Student: How does a binder cope with a helical surface where charged side chains sit among exposed hydrophobic ones? That is the problem posed by this Hpt domain-containing protein from Sphingomonas.

The target sequence, possibly one domain of the protein, is: MNALVFDDDLIAELDRSVGAAGRNALLSDLADWTEKIGDRLHLLIGAGDLKGARQEAHLLRNATARVGAFRLIDCLVEVELYAGVQLTEAVFASKLAGAVEEFVQHARLFAGQSFAVNSHATVAVISPPP

The starting minibinder, 82 residues long, is: DEQRELLRRFARELARELAERKDDPEAIREIMRRYEERAAELFPEDDDEFYMADAIIVALAQAVRRGERDAIDLAEEILARL

A model of the two together, with the target as the first chain:
């Protein structure tokens, strides 16, 4: 269910390092931050602030790489590498927005914020208090 | 344009190392770590070339891990677009 968004090996390592509750808290925090930075990237690119966009993409990529984030990272790498007209085109804006939405949705679902049961996995949904 | 030429050399050297060790995941991880350190030595963190170097490391390493592209070919495509 999460194979294209998360790296299973990295998720397992995170589980081992901080436990399921810690992992869920981290995924929830990453989702919130990714949503915020995704909105900010659209504003920075649209304003022509490509240096600012590059800096924000770099930080978000480093944070989300810890759990895989394959399609999101592909978009963030393009922001970091290129300052061209392609970043301002609707096609790229849609691709970035879709990658952000995908990651945020899956991270929140995995963290149990909606308490959705994901297929056949026996998942103890733990919502640790802050 | 001294920084941009340094970036091109950086990318080409990195691509050669990754292509040589493409079937060794631990070598790829070690190469990535070493070039992250080298990027920090070569490029000030406020320079665009620092972010470009870091992104090139990720792009090339992922392409090699996925078996999608030859690292040397991909590096030249990236550099042509910069």
């Amino acid at each position: 269910m999460n194979a294209l968004v998360f790296d299973d090996d990295l998720i397992a390592e995170l589980d081992r390092s901080v436990g399921a509750a810690g992992r869920n808290a981290l995924l929830s925090d990453l989702a919130d931050w990714t949503e915020k930075i995704g909105d900010r990237l659209h504003l920075l690119i649209g304003a022509g602030d490509l240096k600012g966009a590059r800096q924000e993409a770099h930080l978000l990529r480093n944070a989300t790489a810890r759990v895989g984030a394959f399609r999101l990272i592909d978009c963030l790498v393009e922001v970091e590498l290129y300052a061209g007209v392609q970043l301002t085109e609707a096609v790229f804006a849609s691709k970035l927005a879709g990658a952000v939405e995908e990651f945020v949705q899956h991270a929140r679902l995995f963290a149990g914020q909606s308490f959705a049961v994901n297929s056949h996995a026996t998942v103890a949904v733990i919502s640790p208090p802050p | 344009d001294e920084q941009r030429e340094l970036l091109r050399r950086f990318a080409r050297e990195l691509a050669r190392e990754l292509a040589e060790r493409k079937d060794d995941p631990e070598a790829i991880r070690e190469i990535m770590r070493r070039y992250e350190e080298r990027a920090a030595e070569l490029f000030p963190e406020d320079d665009d070339e620092f972010y470009m170097a870091d992104a090139i490391i990720v792009a090339l390493a992922q392409a090699v891990r996925r078996g999608e592209r030859d690292a040397i070919d991909l590096a030249e495509e990236i550099l042509a677009r910069l």

Tutor: It has to cover the hydrophobic groups while finding partners for the polar groups it takes out of water. Every structure and outcome here is computed, and none is measured.

Student: The first step is Q62N. Q62, in binder helix 3, only grazes target I73 and D74. What is the expected effect on binding?

Tutor: Essentially none is expected, so the starting design remains the incumbent. The shorter amide just brushes target I73, probably exchanging one marginal contact for another.

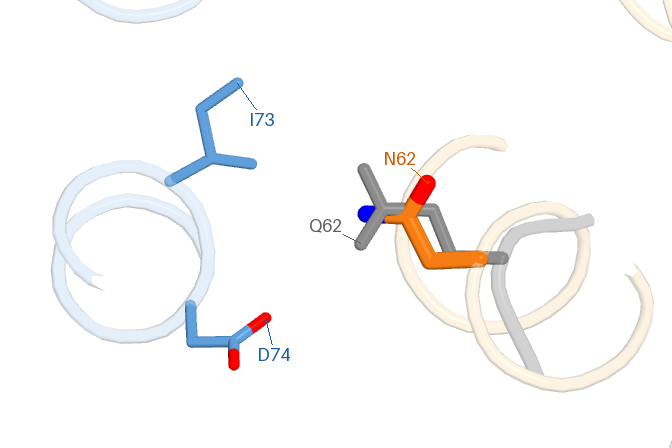
Q62N near target I73 and D74, with the old side chain gray, the new one orange and target residues blue. In every panel, a dashed line is a polar contact in that particular model; the text goes by what most predictions agree on, which may be fewer bonds.

Student: With Q62M replacing that same lightly engaged glutamine, is binding tightened or loosened?

Tutor: Seemingly neither, in the prediction. Methionine rests against target F70 and I73, but the added hydrophobic contact brings no clear benefit, and Q62 stays.

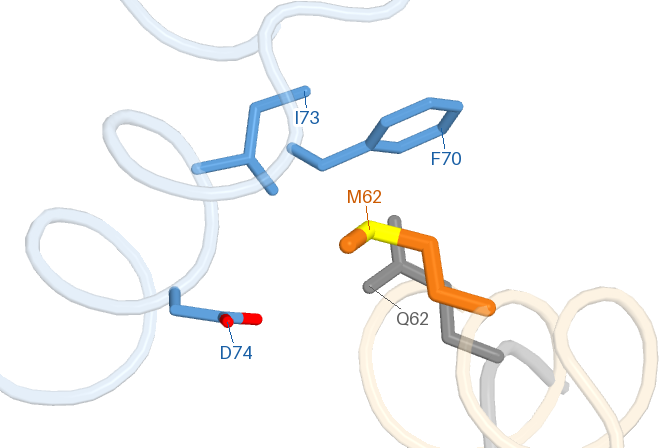
Q62M with target F70, I73 and D74.

Student: Binder V58, also in helix 3, sits against target V77. Would swapping the incumbent for V58W improve it?

Tutor: No, it is predicted to be a lateral change. Tryptophan lies against target R61, A65 and I73 instead, and those contacts may simply offset the one given up.

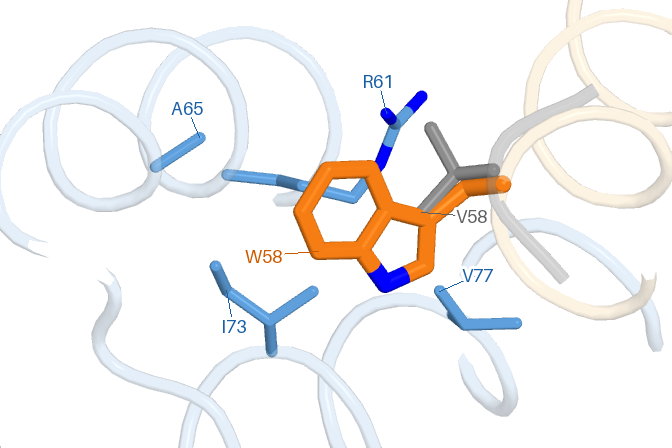
V58W among target R61, A65, I73 and V77.

Student: V58S puts serine in place of that valine beside target V77. Does it bind more tightly than the incumbent?

Tutor: Yes, more tightly by prediction, and V58S is carried forward. Serine touches target R61 and hydrogen-bonds to it. Elsewhere, binder Q62 gains a hydrogen bond to target D74, and binder I78 a backbone hydrogen bond with target Y82. Tryptophan also reaches R61 without benefit, so a small polar partner seems to be what helps.

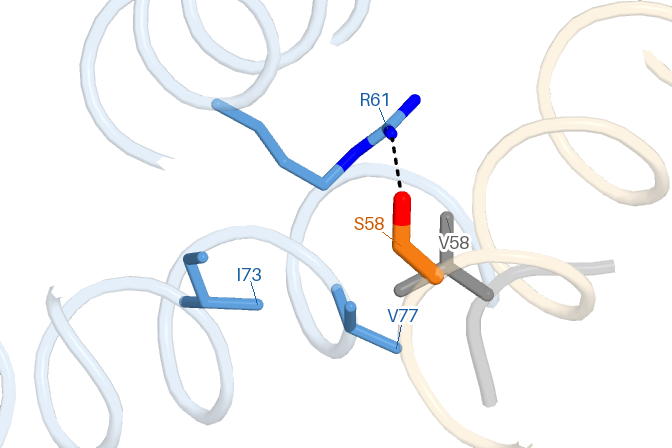
V58S with target R61, I73 and V77.

Student: Binder R66, in helix 3, leans on target F70 and forms a salt bridge with target D74. What should R66V do?

Tutor: It is expected to diminish binding. Valine hardly reaches F70 and has no charge to offer D74, so the loss of both length and charge is the likely cost.

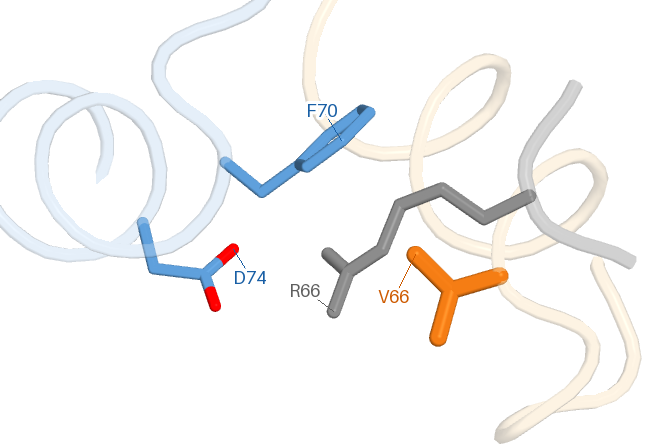
R66V beside target F70 and D74.

Student: Binder Q62 now contacts target F70 as well as hydrogen-bonding to target D74. Does Q62H tighten or loosen binding?

Tutor: It loosens it, by the look of the model. Histidine keeps the F70 contact but drops the hydrogen bond, perhaps because its ring cannot place a donor where glutamine does. Binder D46, D48 and I78 also lose contacts with target K51, R54 and L81, respectively.

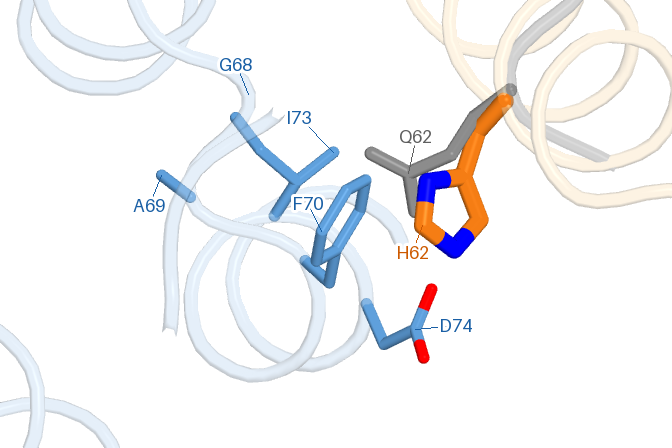
Q62H near target F70, I73 and D74.

Student: Binder D48, early in helix 3, lies against target R54 and makes a salt bridge with it. Would D48I be an improvement?

Tutor: No, a large predicted setback. The binder cannot be placed reliably on the target, so there are no new contacts to describe. Removing the arginine's acidic partner plausibly takes away an anchor.

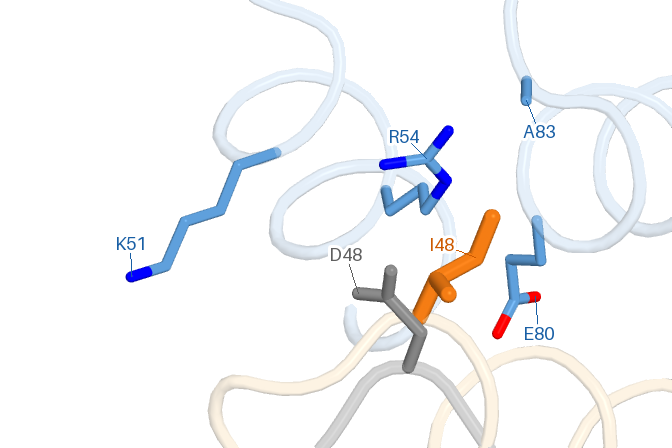
D48I with target K51, R54, E80 and A83.

Student: Binder D54, in helix 3, touches target H58 and pairs with the charge of target R61. Does D54R bind more tightly than the incumbent?

Tutor: No, about as tightly, as modelled, and D54 stays. Arginine keeps the H58 contact but puts a positive charge near R61. Tolerance of that reversal suggests this salt bridge contributes little overall.

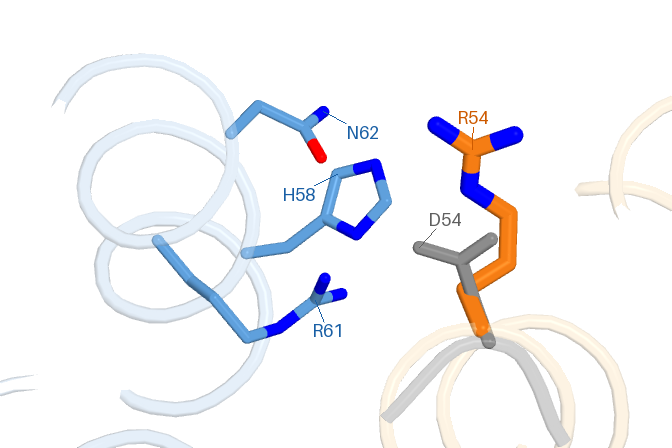
D54R near target H58, R61 and N62.

Student: R66F puts an aromatic ring where the binder's arginine meets target F70 and D74. What effect is expected?

Tutor: Weaker binding is expected. Phenylalanine sits against F70 but cannot pair with D74. A new salt bridge from binder R65 to target D7 apparently fails to compensate.

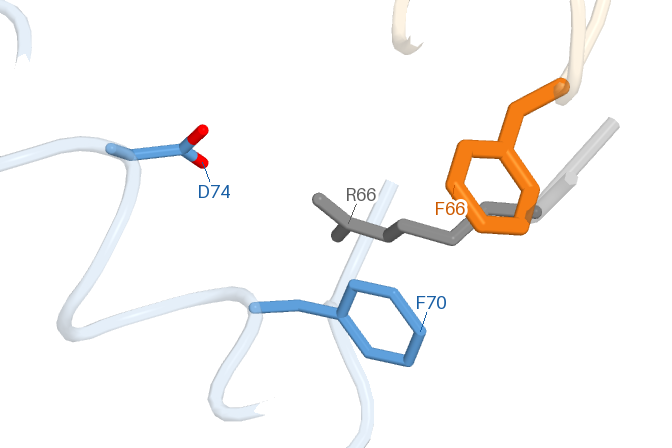
R66F with target F70 and D74.

Student: Q62L replaces the binder glutamine that touches target F70 and bonds to target D74. Is binding tightened or loosened?

Tutor: Loosened, according to the prediction. Leucine contacts target F70 and I73, and binder R29 and R65 gain salt bridges to target E13 and D7. However, the D74 bond goes, as does the packing of binder D48 and I78 against target R54 and L81. Position 62 seems less tolerant once its glutamine has a hydrogen bond to lose, which it lacks in the design used for Q62N and Q62M.

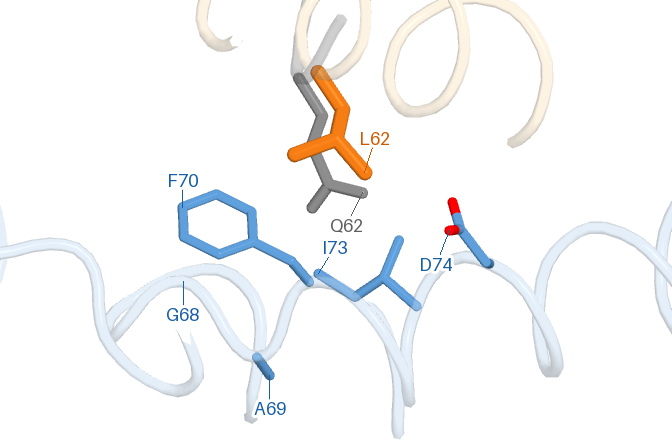
Q62L beside target F70, I73 and D74.

Student: Binder A59, in helix 3, nestles against target V77. Would A59V improve on the incumbent?

Tutor: No, the model shows a setback. Valine still meets V77, but binder S58 and I78 stop packing against target R61 and L81. The branched side chain may hold the surfaces apart where a methyl group fits.

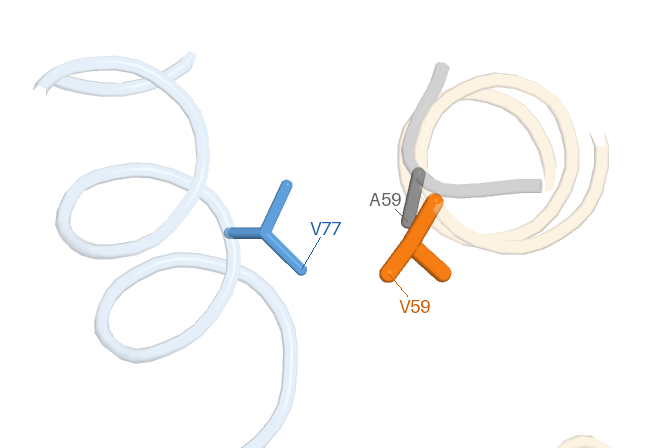
A59V facing target V77.

Student: Binder I56, in helix 3, rests on target L81. Does I56M bind more tightly?

Tutor: Yes, it is predicted to, and it joins V58S in the incumbent. Methionine keeps the L81 contact, while binder D48 gains a salt bridge with target K51 and binder I78 loses its backbone hydrogen bond with target Y82. A flexible, unbranched chain may fit the leucine better, though the contacts do not settle the reason.

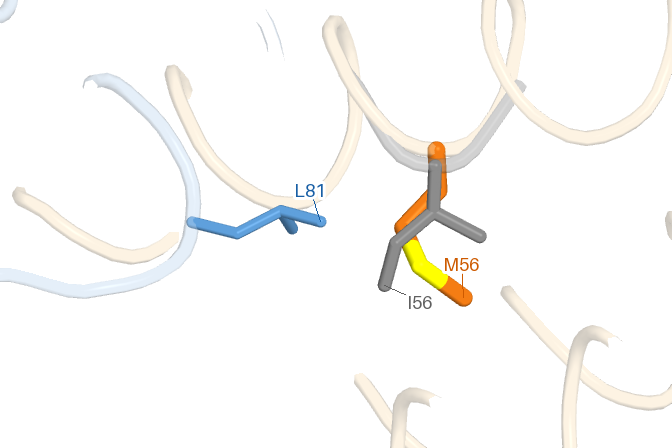
I56M facing target L81.

Student: Binder M52, a helical turn earlier, also touches target L81. What is the expected effect of M52R?

Tutor: It is expected to weaken binding. Arginine retains that contact and hydrogen-bonds to the leucine's backbone, but it sits near target R54, which probably repels it. Binder D48 loses its salt bridge to target K51 and its packing against target R54, and binder M56 loses target L81.

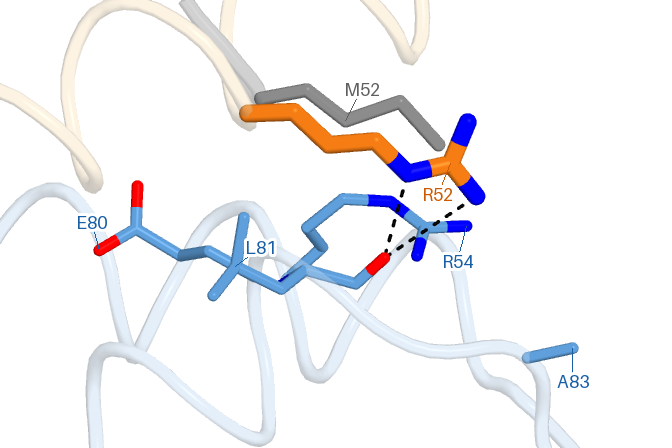
M52R among target R54, E80, L81 and A83.

Student: In this incumbent, the steady contact of binder R66 is with target F70. Does R66S tighten or loosen binding?

Tutor: It loosens it greatly, judging by the prediction. Serine makes no lasting contact. Binder S58 and Q62 lose hydrogen bonds to target R61 and the target F70 backbone, and binder A59 leaves target V77. Serine is probably too short to support this end of the interface.

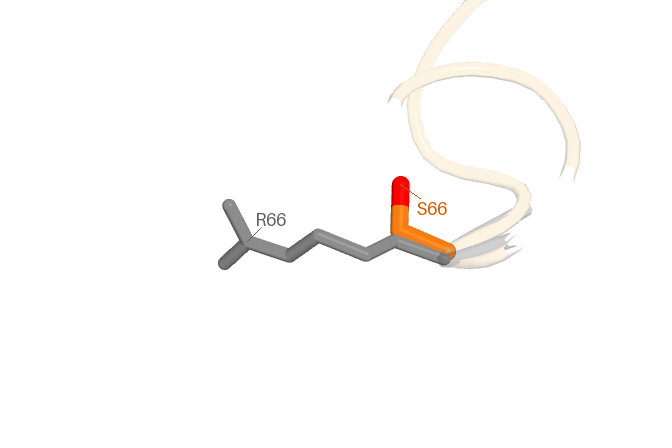
R66S, with the old binder laid onto the new pose and no target residue near enough to draw.

Student: Binder R81, in helix 4, lies against target Y82. Would swapping in R81I be an improvement?

Tutor: No, a severe computed setback, with no dependable bound arrangement. Arginine's long chain and flat charged tip can both suit an aromatic ring, and isoleucine may be unable to stand in for them.

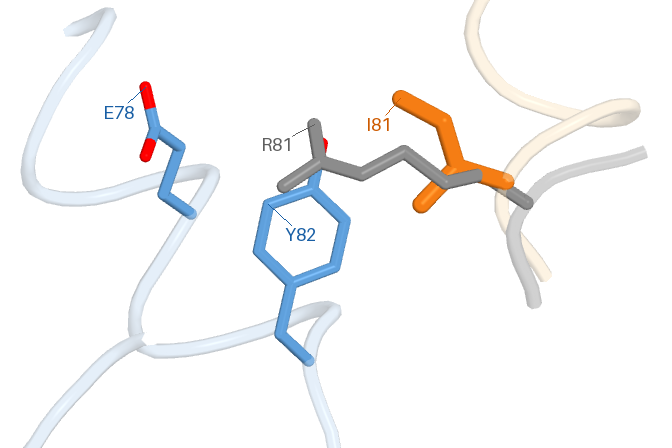
R81I near target E78 and Y82.

Student: M52I keeps a hydrophobic side chain where the binder's methionine meets target L81. Does it bind more tightly than the incumbent?

Tutor: No, less tightly in the model. Isoleucine still touches target L81, but binder M56 and L82 no longer do. Both substitutions at 52 cost M56 its contact, suggesting that M52 helps its neighbor settle against the leucine.

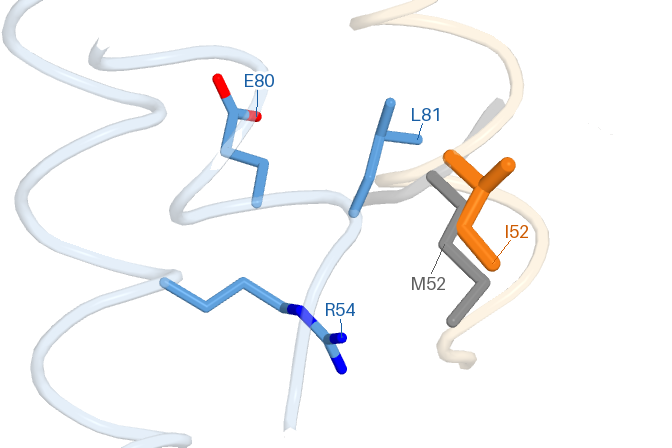
M52I with target R54, E80 and L81.

Student: Binder F50, in helix 3, sits against target H58. What should F50T do to binding?

Tutor: It is expected to diminish it sharply. Threonine finds no stable target contact, and binder D46 loses its backbone hydrogen bond with target K51. The large ring probably supplies reach that threonine lacks.

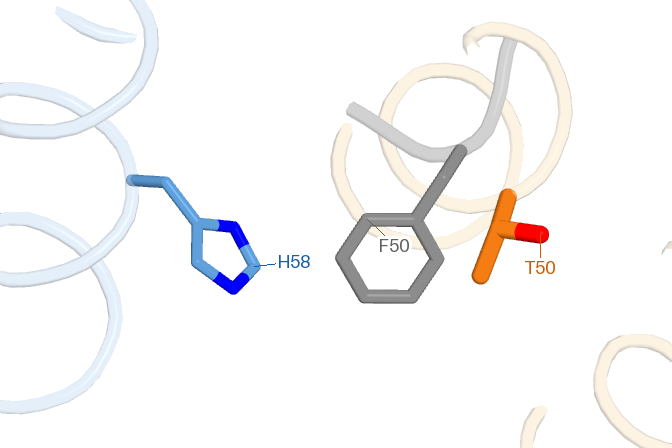
F50T beside target H58.

Student: With R81L replacing the binder arginine next to target Y82, is binding tightened or loosened?

Tutor: Greatly loosened, by prediction, and the binder's placement is too uncertain to read contacts from. Leucine and isoleucine fare alike, so hydrophobic bulk alone seems no replacement for this arginine.

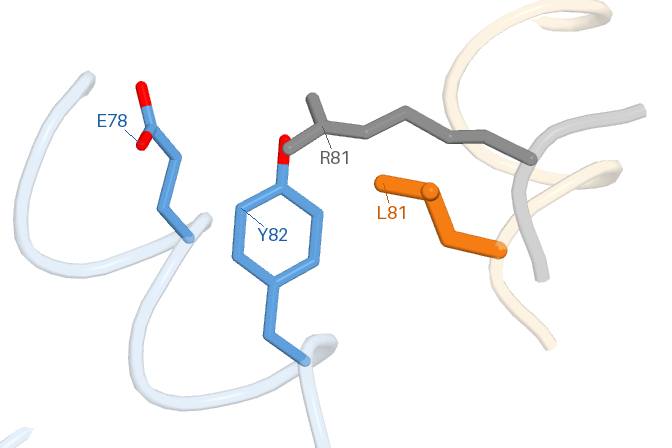
R81L near target E78 and Y82.

Student: Binder D54 now touches and hydrogen-bonds to target H58, and keeps its salt bridge with target R61. Would D54S improve the incumbent?

Tutor: Yes, a predicted improvement, and it is kept. Serine hydrogen-bonds to both H58 and R61 and adds a backbone hydrogen bond with R61. Together with the neutral result for D54R, this suggests that a close hydrogen-bonding fit matters more here than charge. A hydroxyl also costs less to remove from water than a carboxylate.

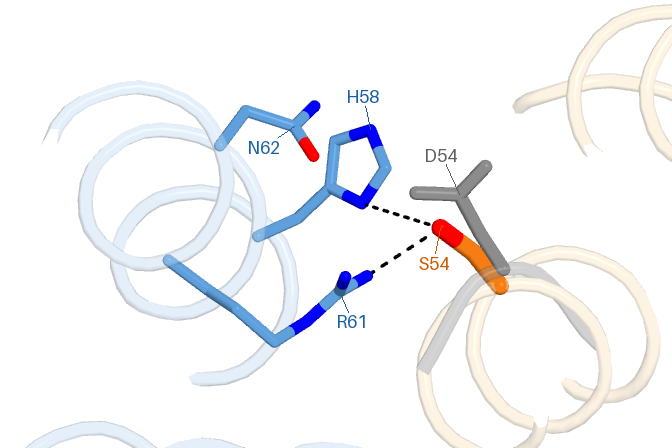
D54S with target H58, R61 and N62.

Student: Which design comes out best overall?

Tutor: The one carrying V58S, I56M and D54S. It is predicted to be far better than the start, with moderate confidence in the modelled interface.

Its sequence is: DEQRELLRRFARELARELAERKDDPEAIREIMRRYEERAAELFPEDDDEFYMASAMISALAQAVRRGERDAIDLAEEILARL

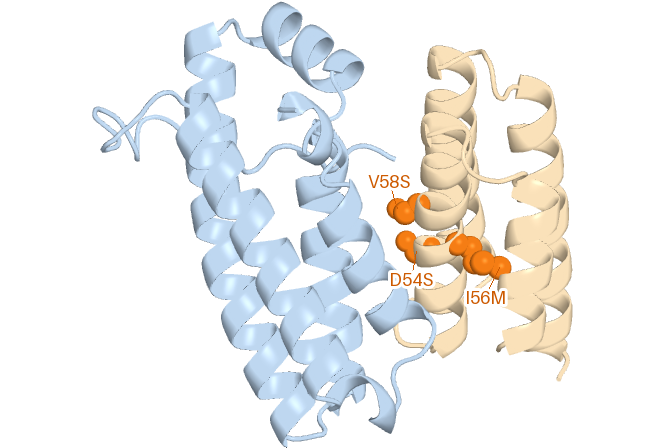
The whole final complex, with the target pale blue, the binder pale orange and the side chains changed by V58S, I56M and D54S as orange spheres.

Student: What does this target want from a binder, then?

Tutor: The predictions favor an interface carried by binder helix 3, with support from helix 4. At its center they favor small hydroxyl side chains, binder S54 and S58, bonding to target R61, with S54 also engaging target H58. Around these, they favor an aromatic F50 against target H58, a small A59 against target V77, and flexible methionines at 52 and 56 against target L81.

Toward the edges, they favor acidic binder D48 opposite target R54, the amide of Q62 and the long, charged R66 at target F70 and D74, and binder R81 against target Y82. Binder Y51 and A55 also line the interface, though no substitution tests them.

The changes they disfavor are trading those polar edge residues for hydrophobic ones, shortening binder residues 50 or 66, enlarging 59, and putting branching or positive charge at 52. An added contact or salt bridge is not enough on its own, and each side chain is best judged by what happens to the contacts around it too.